# A helical minibinder against a DUF3368 protein

A phenylalanine flanked by basic side chains marks this site on a DUF3368 domain-containing protein from Cyanobacteriota. None of the binders here has been made or assayed, and both structures and binding effects are predictions.

Target: MKIVFNSSPLIFFSQLGFLEKSLDSNDNFYLPATVQQEINAKQDQSSETLNKLINQQKLIILNIKLISLANSLNERLGKGESDAITLGIELQTDYIILDDFAARKEALHLGLNAKGTLAIIRKLLKEGKIEIENLESFYQRLREINFRVKREIFESIFGD

Starting binder: MSEFEKELLKVFERRLKEQERLRGVKVPQKVRDKQFRKLLRLAEANPDATEEERDEHVFIIVNLEEDDQ

Modelled complex:
């Protein structure tokens, strides 16, 4: 599969320690240069981890070509989100990873399959690629890294 | 079923159909029922949710990948 990342999911996966596991497949993983620049602005462990994976070609950086589409999207969305959606169109991506609800709706309107960070974590759990020993501790970890999710939403995603 | 539940079901089914089209699969009835029950529980827990918040809840639930086995 072809998969495009926005900044927010990459940062959260790095902070949660799931980033390398999220790339542990035969899929192709991409991000636009704008998303790399947004992550590198932090100059922290997330930035270092991202750059290592890029150097290993586990994440591939591409420049977008459809500039008019990206500029149109940027009237309503952030630059990283706009470039990620544009890249998703160019690659005919199988899915795009976005957390912002407005960005996910726009991606759907353009025919892209948009997934959030927690949906991908749930997928990794069900595939046995990651383990979460205690859901309450995991919820508290999400709060510590400023991943904002209502408890009821979290329970709907990870509960039965 | 209440009028609220009927309207929620219509929104849920519309968004689920969009997801089925994008994924090229049909979601089994057992999974659809489970997703709708989760959505009803969210609605009960959030009686004052705005229309936009309810649309987001539906979007989240239908975008979960559920095993049908």
């Amino acid at each position: 599969m072809k998969i495009v990342f926005n900044s927010s999911p990459l940062i959260f996966f790095s902070q949660l320690g799931f980033l390398e596991k999220s790339l542990d497949s035969n899929d192709n993983f991409y991000l636009p240069a704008t998303v790399q620049q947004e992550i590198n602005a932090k100059q922290d462990q997330s930035s270092e981890t991202l750059n290592k994976l890029i150097n290993q070609q586990k994440l591939i950086i591409l420049n977008i070509k459809l500039i008019s589409l990206a500029n149109s999207l940027n009237e309503r969305l952030g630059k990283g989100e706009s470039d990620a959606i544009t890249l998703g169109i160019e690659l005919q991506t199988d899915y795009i990873i976005l957390d912002d609800f407005a960005a996910r709706k726009e991606a759907l309107h353009l025919g892209l399959n948009a997934k959030g960070t927690l949906a991908i974590i749930r997928k990794l759990l069900k595939e046995g690629k990651i383990e979460i020993e205690n859901l309450e501790s995991f919820y508290q970890r999400l709060r510590e890294i400023n991943f904002r999710v209502k408890r009821e939403i979290f329970e709907s995603i990870f509960g039965d | 079923m209440s009028e609220f539940e009927k309207e929620l079901l219509k929104v849920f089914e519309r968004r689920l159909k969009e997801q089925e089209r994008l994924r090229g699969v049909k979601v089994p009835q057992k999974v659809r029922d489970k997703q709708f029950r989760k959505l009803l529980r969210l609605a009960e827990a959030n009686p004052d949710a705005t229309e936009e918040e309810r649309d987001e809840h539906v979007f989240i639930i239908v975008n979960l990948e559920e095993d049908d086995q």

The binder has 69 residues, and every residue named with a higher number belongs to the target. Binder helix 3 lays Phe59 against target Phe101, Arg104 and Leu108, and Ile60 and Leu64 against Ile157. Helix 1 reaches Leu108, while helix 2 meets Glu152. Each mutant is compared with its parent, the best design so far, and its changes carry forward only if it scores higher.

## The edge around target Lys115 and Arg122

With p.Lys38Val and p.Glu65Trp, predicted affinity falls. Binder Lys38 originally hydrogen-bonds to the backbone of Ser156 and Gly159, which a valine side chain cannot do, while Glu65 only grazes the target. The mutant has no reliable pose to confirm a cause.

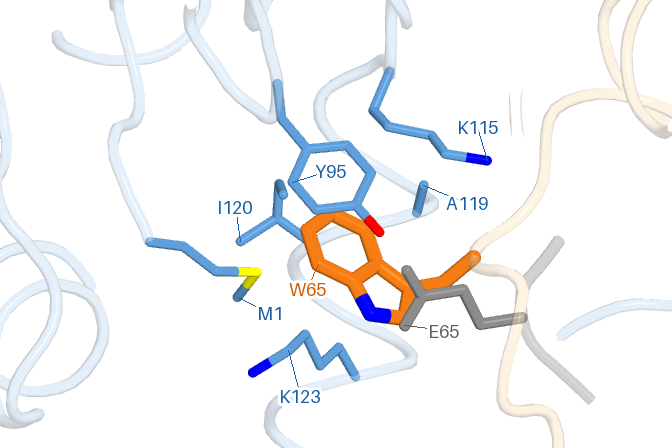
Position 65 in p.Glu65Trp, with the old side chain gray, the new one orange, and target residues including Lys115 and Lys123 blue. Dashes in these pictures mark polar contacts in a single prediction; the discussion ignores those that don't recur across predictions.

The mutant p.Leu22Glu, p.Leu42Phe, p.Asn63Gln scores far below the parent. Its placement is uncertain, but Leu22 normally rests on Leu108, Gly111 and Leu112, a nonpolar patch that probably suits a carboxylate poorly. The other changes may also contribute.

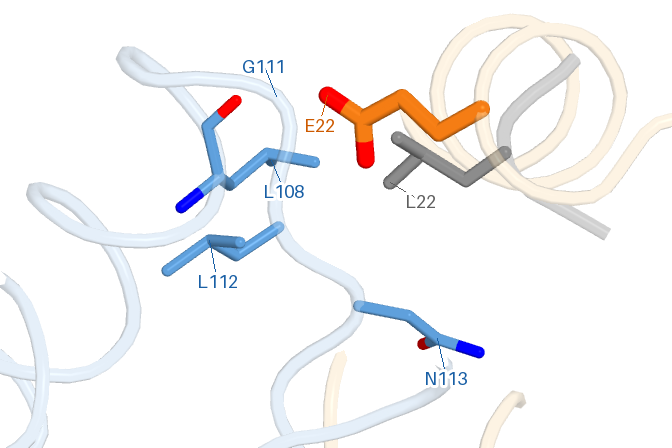
The p.Leu22Glu change, laid onto the parent's pose, beside target Leu108 and Leu112.

Combining p.Gln19Leu, p.Lys38Tyr and p.Ile61Phe is expected to reduce affinity sharply. Gln19 and Ile61 scarcely reach the target, so losing the Lys38 hydrogen bonds or crowding by the new rings is plausible, though no dependable complex emerges.

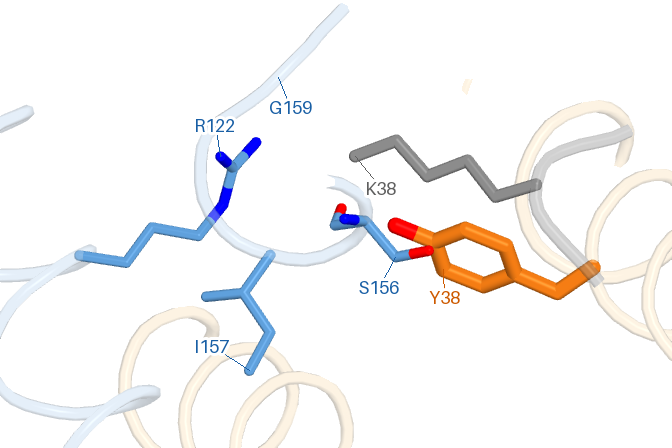
The p.Lys38Tyr change, overlaid on the parent's pose, near target Ser156 and Gly159.

Predicted affinity is lower with p.Ile60Thr, p.Asn63Met and p.Glu66Gln. In the parent, Ile60 contacts Ile153 and Ile157, position 63 has a backbone hydrogen bond with Lys115, and Glu66 pairs with Arg122 and Lys126. Small, polar threonine may cover the isoleucines poorly, but the pose is unresolved.

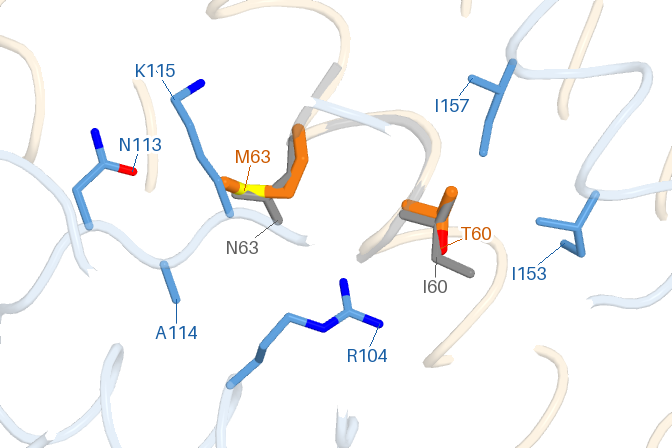
Changes p.Asn63Met and p.Ile60Thr with target Lys115, Ile153 and Ile157.

The pair p.Lys38Asn and p.Glu66Trp is predicted to be deleterious. It shortens a hydrogen-bond donor and removes the acid facing Arg122 and Lys126. Without a trustworthy model, neither can be singled out.

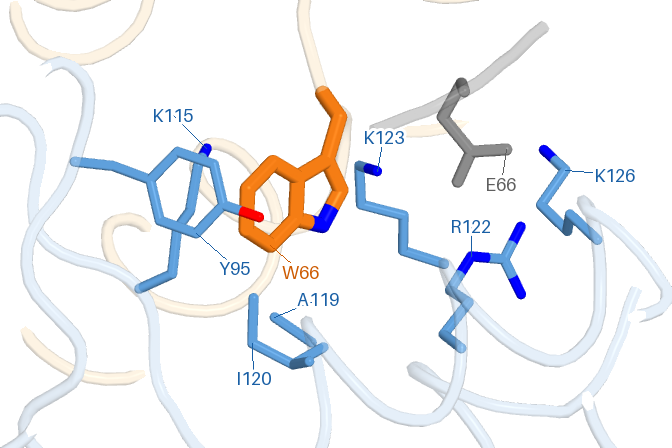
The p.Glu66Trp change, placed on the parent's pose, near target Arg122 and Lys126.

With p.Asn63Asp and p.Glu66Leu, predicted affinity rises greatly, and this mutant becomes the parent. Asp63 forms a salt bridge with Lys115, whereas Leu66 gives up its predecessor's bridges and finds no lasting contact. Elsewhere, binder Glu52 engages Phe101 and Lys105, and Lys38 loses its proximity to Arg122 and its bond to Ser156. Adding negative charge at 63 without adding length is the likeliest benefit, although it is not isolated.

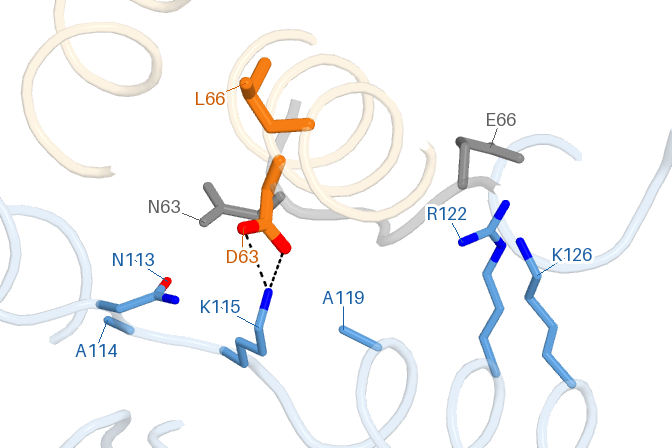
Changes p.Asn63Asp and p.Glu66Leu with target Lys115, Arg122 and Lys126.

## The nonpolar patch at target Ile157

Together, p.Leu22Asp and p.Leu64Gln score far below the parent. Asp22 leaves the Leu108 patch. Gln64 keeps Arg122 and hydrogen-bonds to the Ser156 backbone, but loses leucine's contacts with Ala119 and Ile157. The new polar bond apparently cannot repay the lost packing.

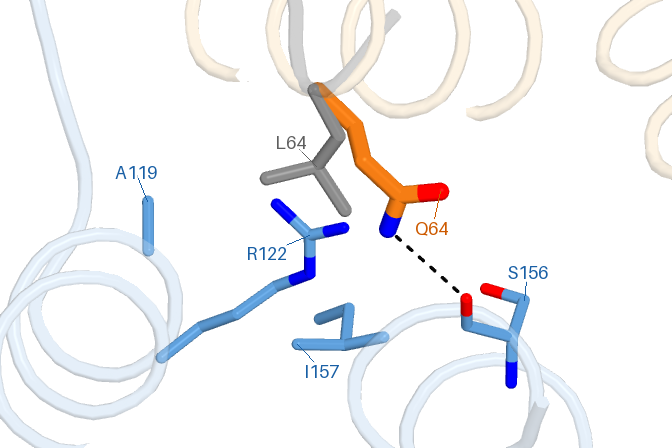
The p.Leu64Gln change among target Ala119, Arg122, Ser156 and Ile157.

Introducing p.Arg15Pro, p.Glu53Asp and p.Leu64Ala lowers predicted affinity steeply. No clear binding mode results. Proline may disrupt helix 1, aspartate shortens the reach toward Lys150, and alanine probably leaves a gap beside Ile157.

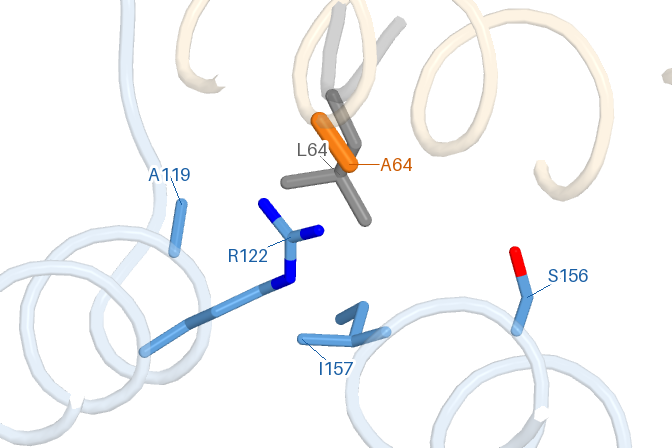
The p.Leu64Ala change with target Ala119, Arg122 and Ile157.

## Target Phe101 and the charged rim

The mutant p.Asn46Gly, p.Glu52Asp is predicted to be strongly deleterious. Glycine removes the binder loop's hydrogen bond to Glu152. Glu52 lies against Phe101 and pairs with Lys105, but the shorter Asp52 hardly reaches either, so conserving charge does not conserve contact.

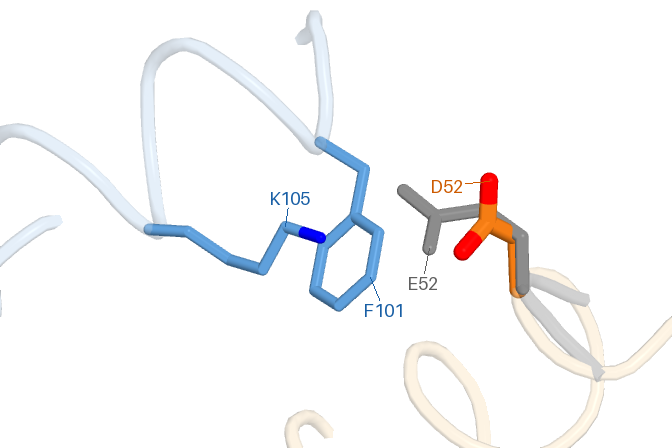
The p.Glu52Asp change beside target Phe101 and Lys105.

For p.Glu52Arg, p.Glu53Asp and p.His57Asn, predicted affinity is much lower. The pose is uncertain, but arginine may repel Lys105, and the smaller residues may weaken the parent's contacts from Glu53 to Lys150 and from His57 to Glu152, Ile153 and Ser156.

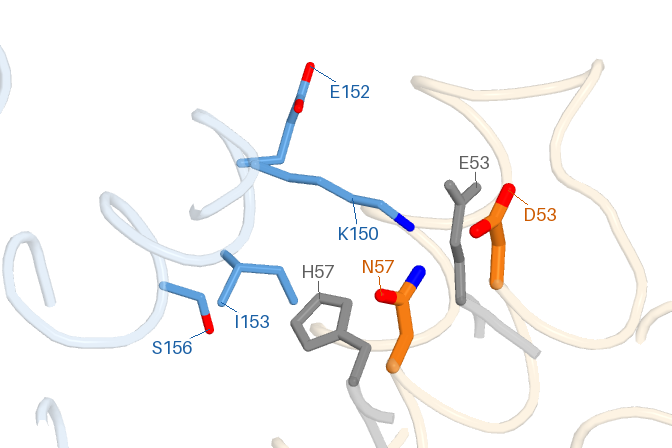
Changes p.His57Asn and p.Glu53Asp with target Lys150, Ile153 and Ser156.

Pairing p.Gln35Lys with p.Asp63Lys is expected to reduce affinity greatly. Gln35 has no stable target partner, so suspicion falls on the charge reversal opposite Lys115, although the mutant cannot be placed reliably.

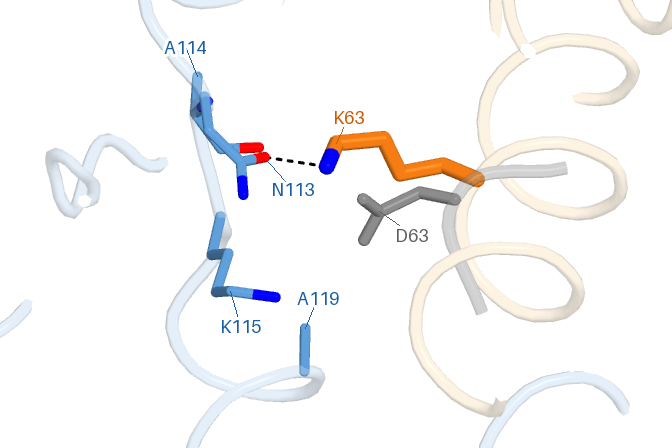
The p.Asp63Lys change near target Lys115.

A mutant carrying p.Arg23Gly, p.Lys38Phe and p.Glu56Pro scores far below the parent. It lacks the glutamate that lies on Phe101 and bridges to Arg104, and both glycine and proline tend to destabilize helices. With no convincing pose, these remain possible causes.

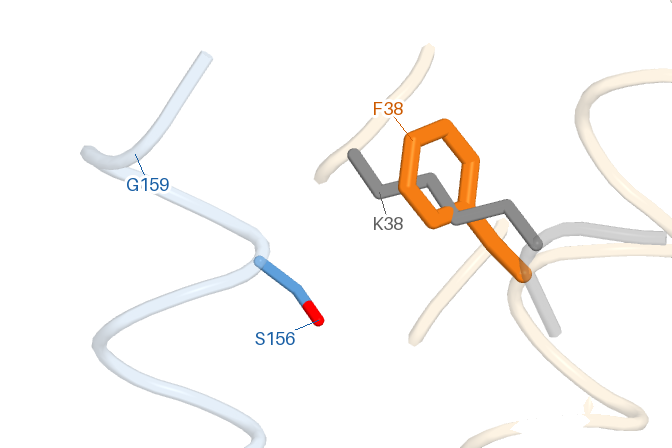
The p.Lys38Phe change, superimposed on the parent's pose, near target Ser156 and Gly159.

With p.Leu22Glu and p.Asp63Ser, predicted affinity falls sharply. Glu22 retains only Leu108 from leucine's broader footprint, and Ser63 loses the Lys115 salt bridge. Either loss could be costly.

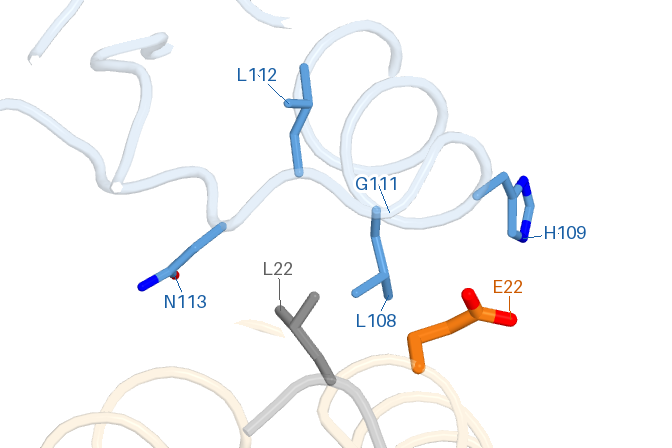
The p.Leu22Glu change with target Leu108, Gly111, Leu112 and Asn113.

The pair p.Arg15Met and p.Asp55Glu is expected to enhance affinity, and both changes enter the parent. Methionine removes a positive charge beside Lys105. The longer Glu55 stays on Phe101 and takes over the Lys105 salt bridge from binder Glu52. Both changes plausibly suit this lysine, so the credit cannot be divided.

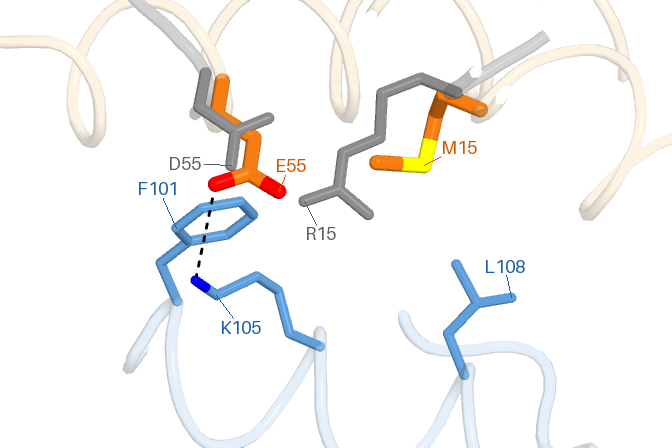
Changes p.Asp55Glu and p.Arg15Met with target Phe101, Lys105 and Leu108.

## Along binder helix 3

Combining p.Asp63Glu and p.Leu64Val gives a much lower predicted affinity. Glu63 pairs with Arg104 instead of Lys115 and touches Ala119, which Val64 relinquishes while keeping Arg122 and Ile157. Binder His57 also loses its bond to Ser156. One extra methylene seems enough to redirect the acid.

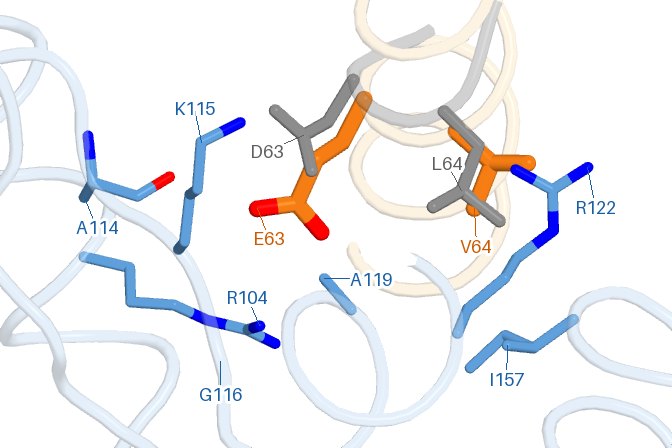
Changes p.Asp63Glu and p.Leu64Val with target Arg104, Lys115 and Ile157.

The mutant p.Glu56Phe, p.Asp63Glu scores far below the parent. Phe56 contacts Phe101 and Ile153 but cannot bridge to Arg104, and Glu63 again abandons Lys115 for that arginine. The repetition suggests that the partner of position 63 matters.

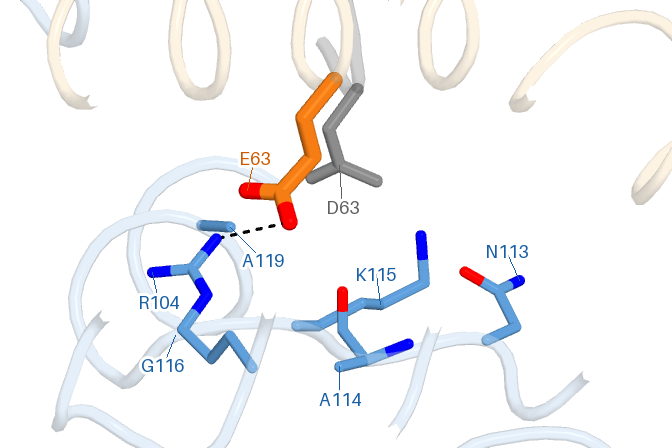
The p.Asp63Glu change with target Arg104 and Lys115.

Together, p.Phe59Gln and p.Leu64Asp are predicted to be highly deleterious. No firm pose is found. Glutamine presumably cannot replace the ring against Phe101, Arg104, Leu108 and Ala114, while aspartate would bring charge to nonpolar Ile157.

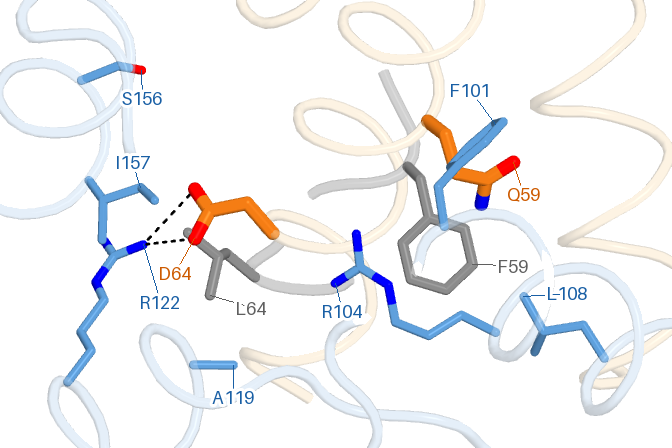
Changes p.Phe59Gln and p.Leu64Asp with target Phe101, Leu108 and Ile157.

Predicted affinity is higher with p.Arg54Leu, p.Leu64Val and p.Glu65Trp, and all three are retained. Positions 54 and 65 make no persistent target contact before or after, and Val64 again loses Ala119. Helix 1 contacts shift, with Leu22 meeting Leu108 and His109, but the contacts do not clearly explain the gain. Valine's tolerance here further implicates Glu63 in their earlier pairing.

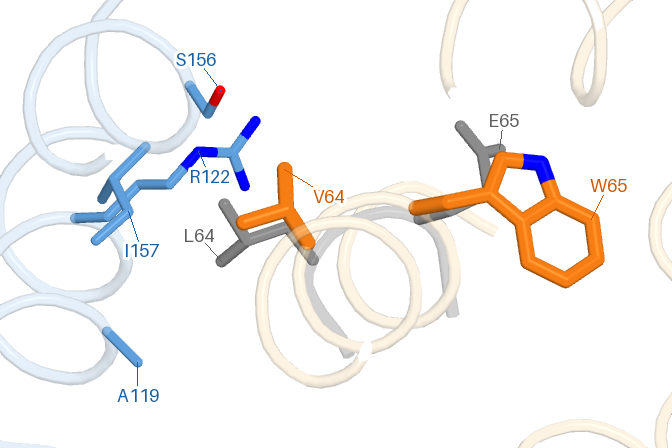
Changes p.Leu64Val and p.Glu65Trp with target Ala119, Arg122 and Ile157.

With p.Leu42Phe, p.Asn46Ile and p.Asp68Ala, predicted affinity falls steeply. Phe42 and Ile46 touch Glu152 but lose Lys150, and the loop's hydrogen bond disappears. Ala68 forfeits salt bridges to Arg122 and Lys126. These charged margins probably need polar partners.

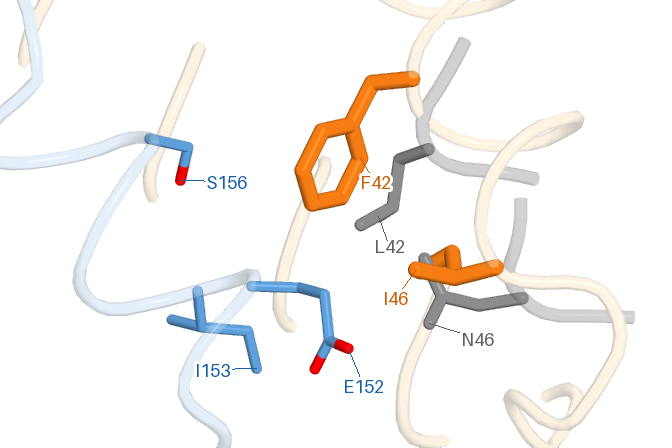
Changes p.Leu42Phe and p.Asn46Ile near target Glu152, with the parent laid onto the mutant's pose.

## The whole interface

The best design scores far above the start and carries p.Arg15Met, p.Arg54Leu, p.Asp55Glu, p.Asn63Asp, p.Leu64Val, p.Glu65Trp and p.Glu66Leu.

Final binder: MSEFEKELLKVFERMLKEQERLRGVKVPQKVRDKQFRKLLRLAEANPDATEEELEEHVFIIVDVWLDDQ

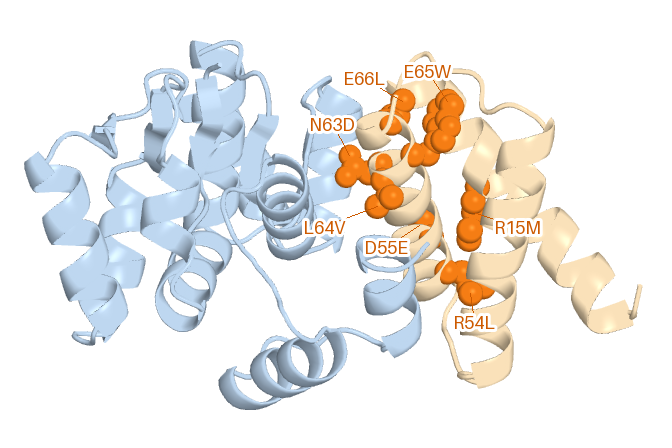
The final complex, with the target pale blue, the binder pale orange and the changed side chains as orange spheres.

The predictions favor a nonpolar core bordered by acids, although every mutant combines changes and so each preference is an inference. The core appears to need an aromatic ring at binder position 59 against target Phe101 and Leu108, isoleucine at 60 and leucine or valine at 64 against Ile157, and leucine at 22 near Leu108.

Around it, the best-supported choice is Asp63 opposite target Lys115, which binder Asp67 also engages. The favored design pairs Glu55 with Lys105, Glu56 with Arg104, Glu53 with Lys150, and Asp68 with Arg122 and Lys126. It also keeps Glu52 on Phe101 and hydrogen bonds from Asn46 to Glu152 and from His57 to Ser156, while the acid at 66 is dispensable.

The predictions disfavor polar replacements in the core, positive charge facing Lys105 or Lys115, and proline within the helices. Aspartate and glutamate should not be treated as interchangeable here, since their length appears to decide which target residue they reach.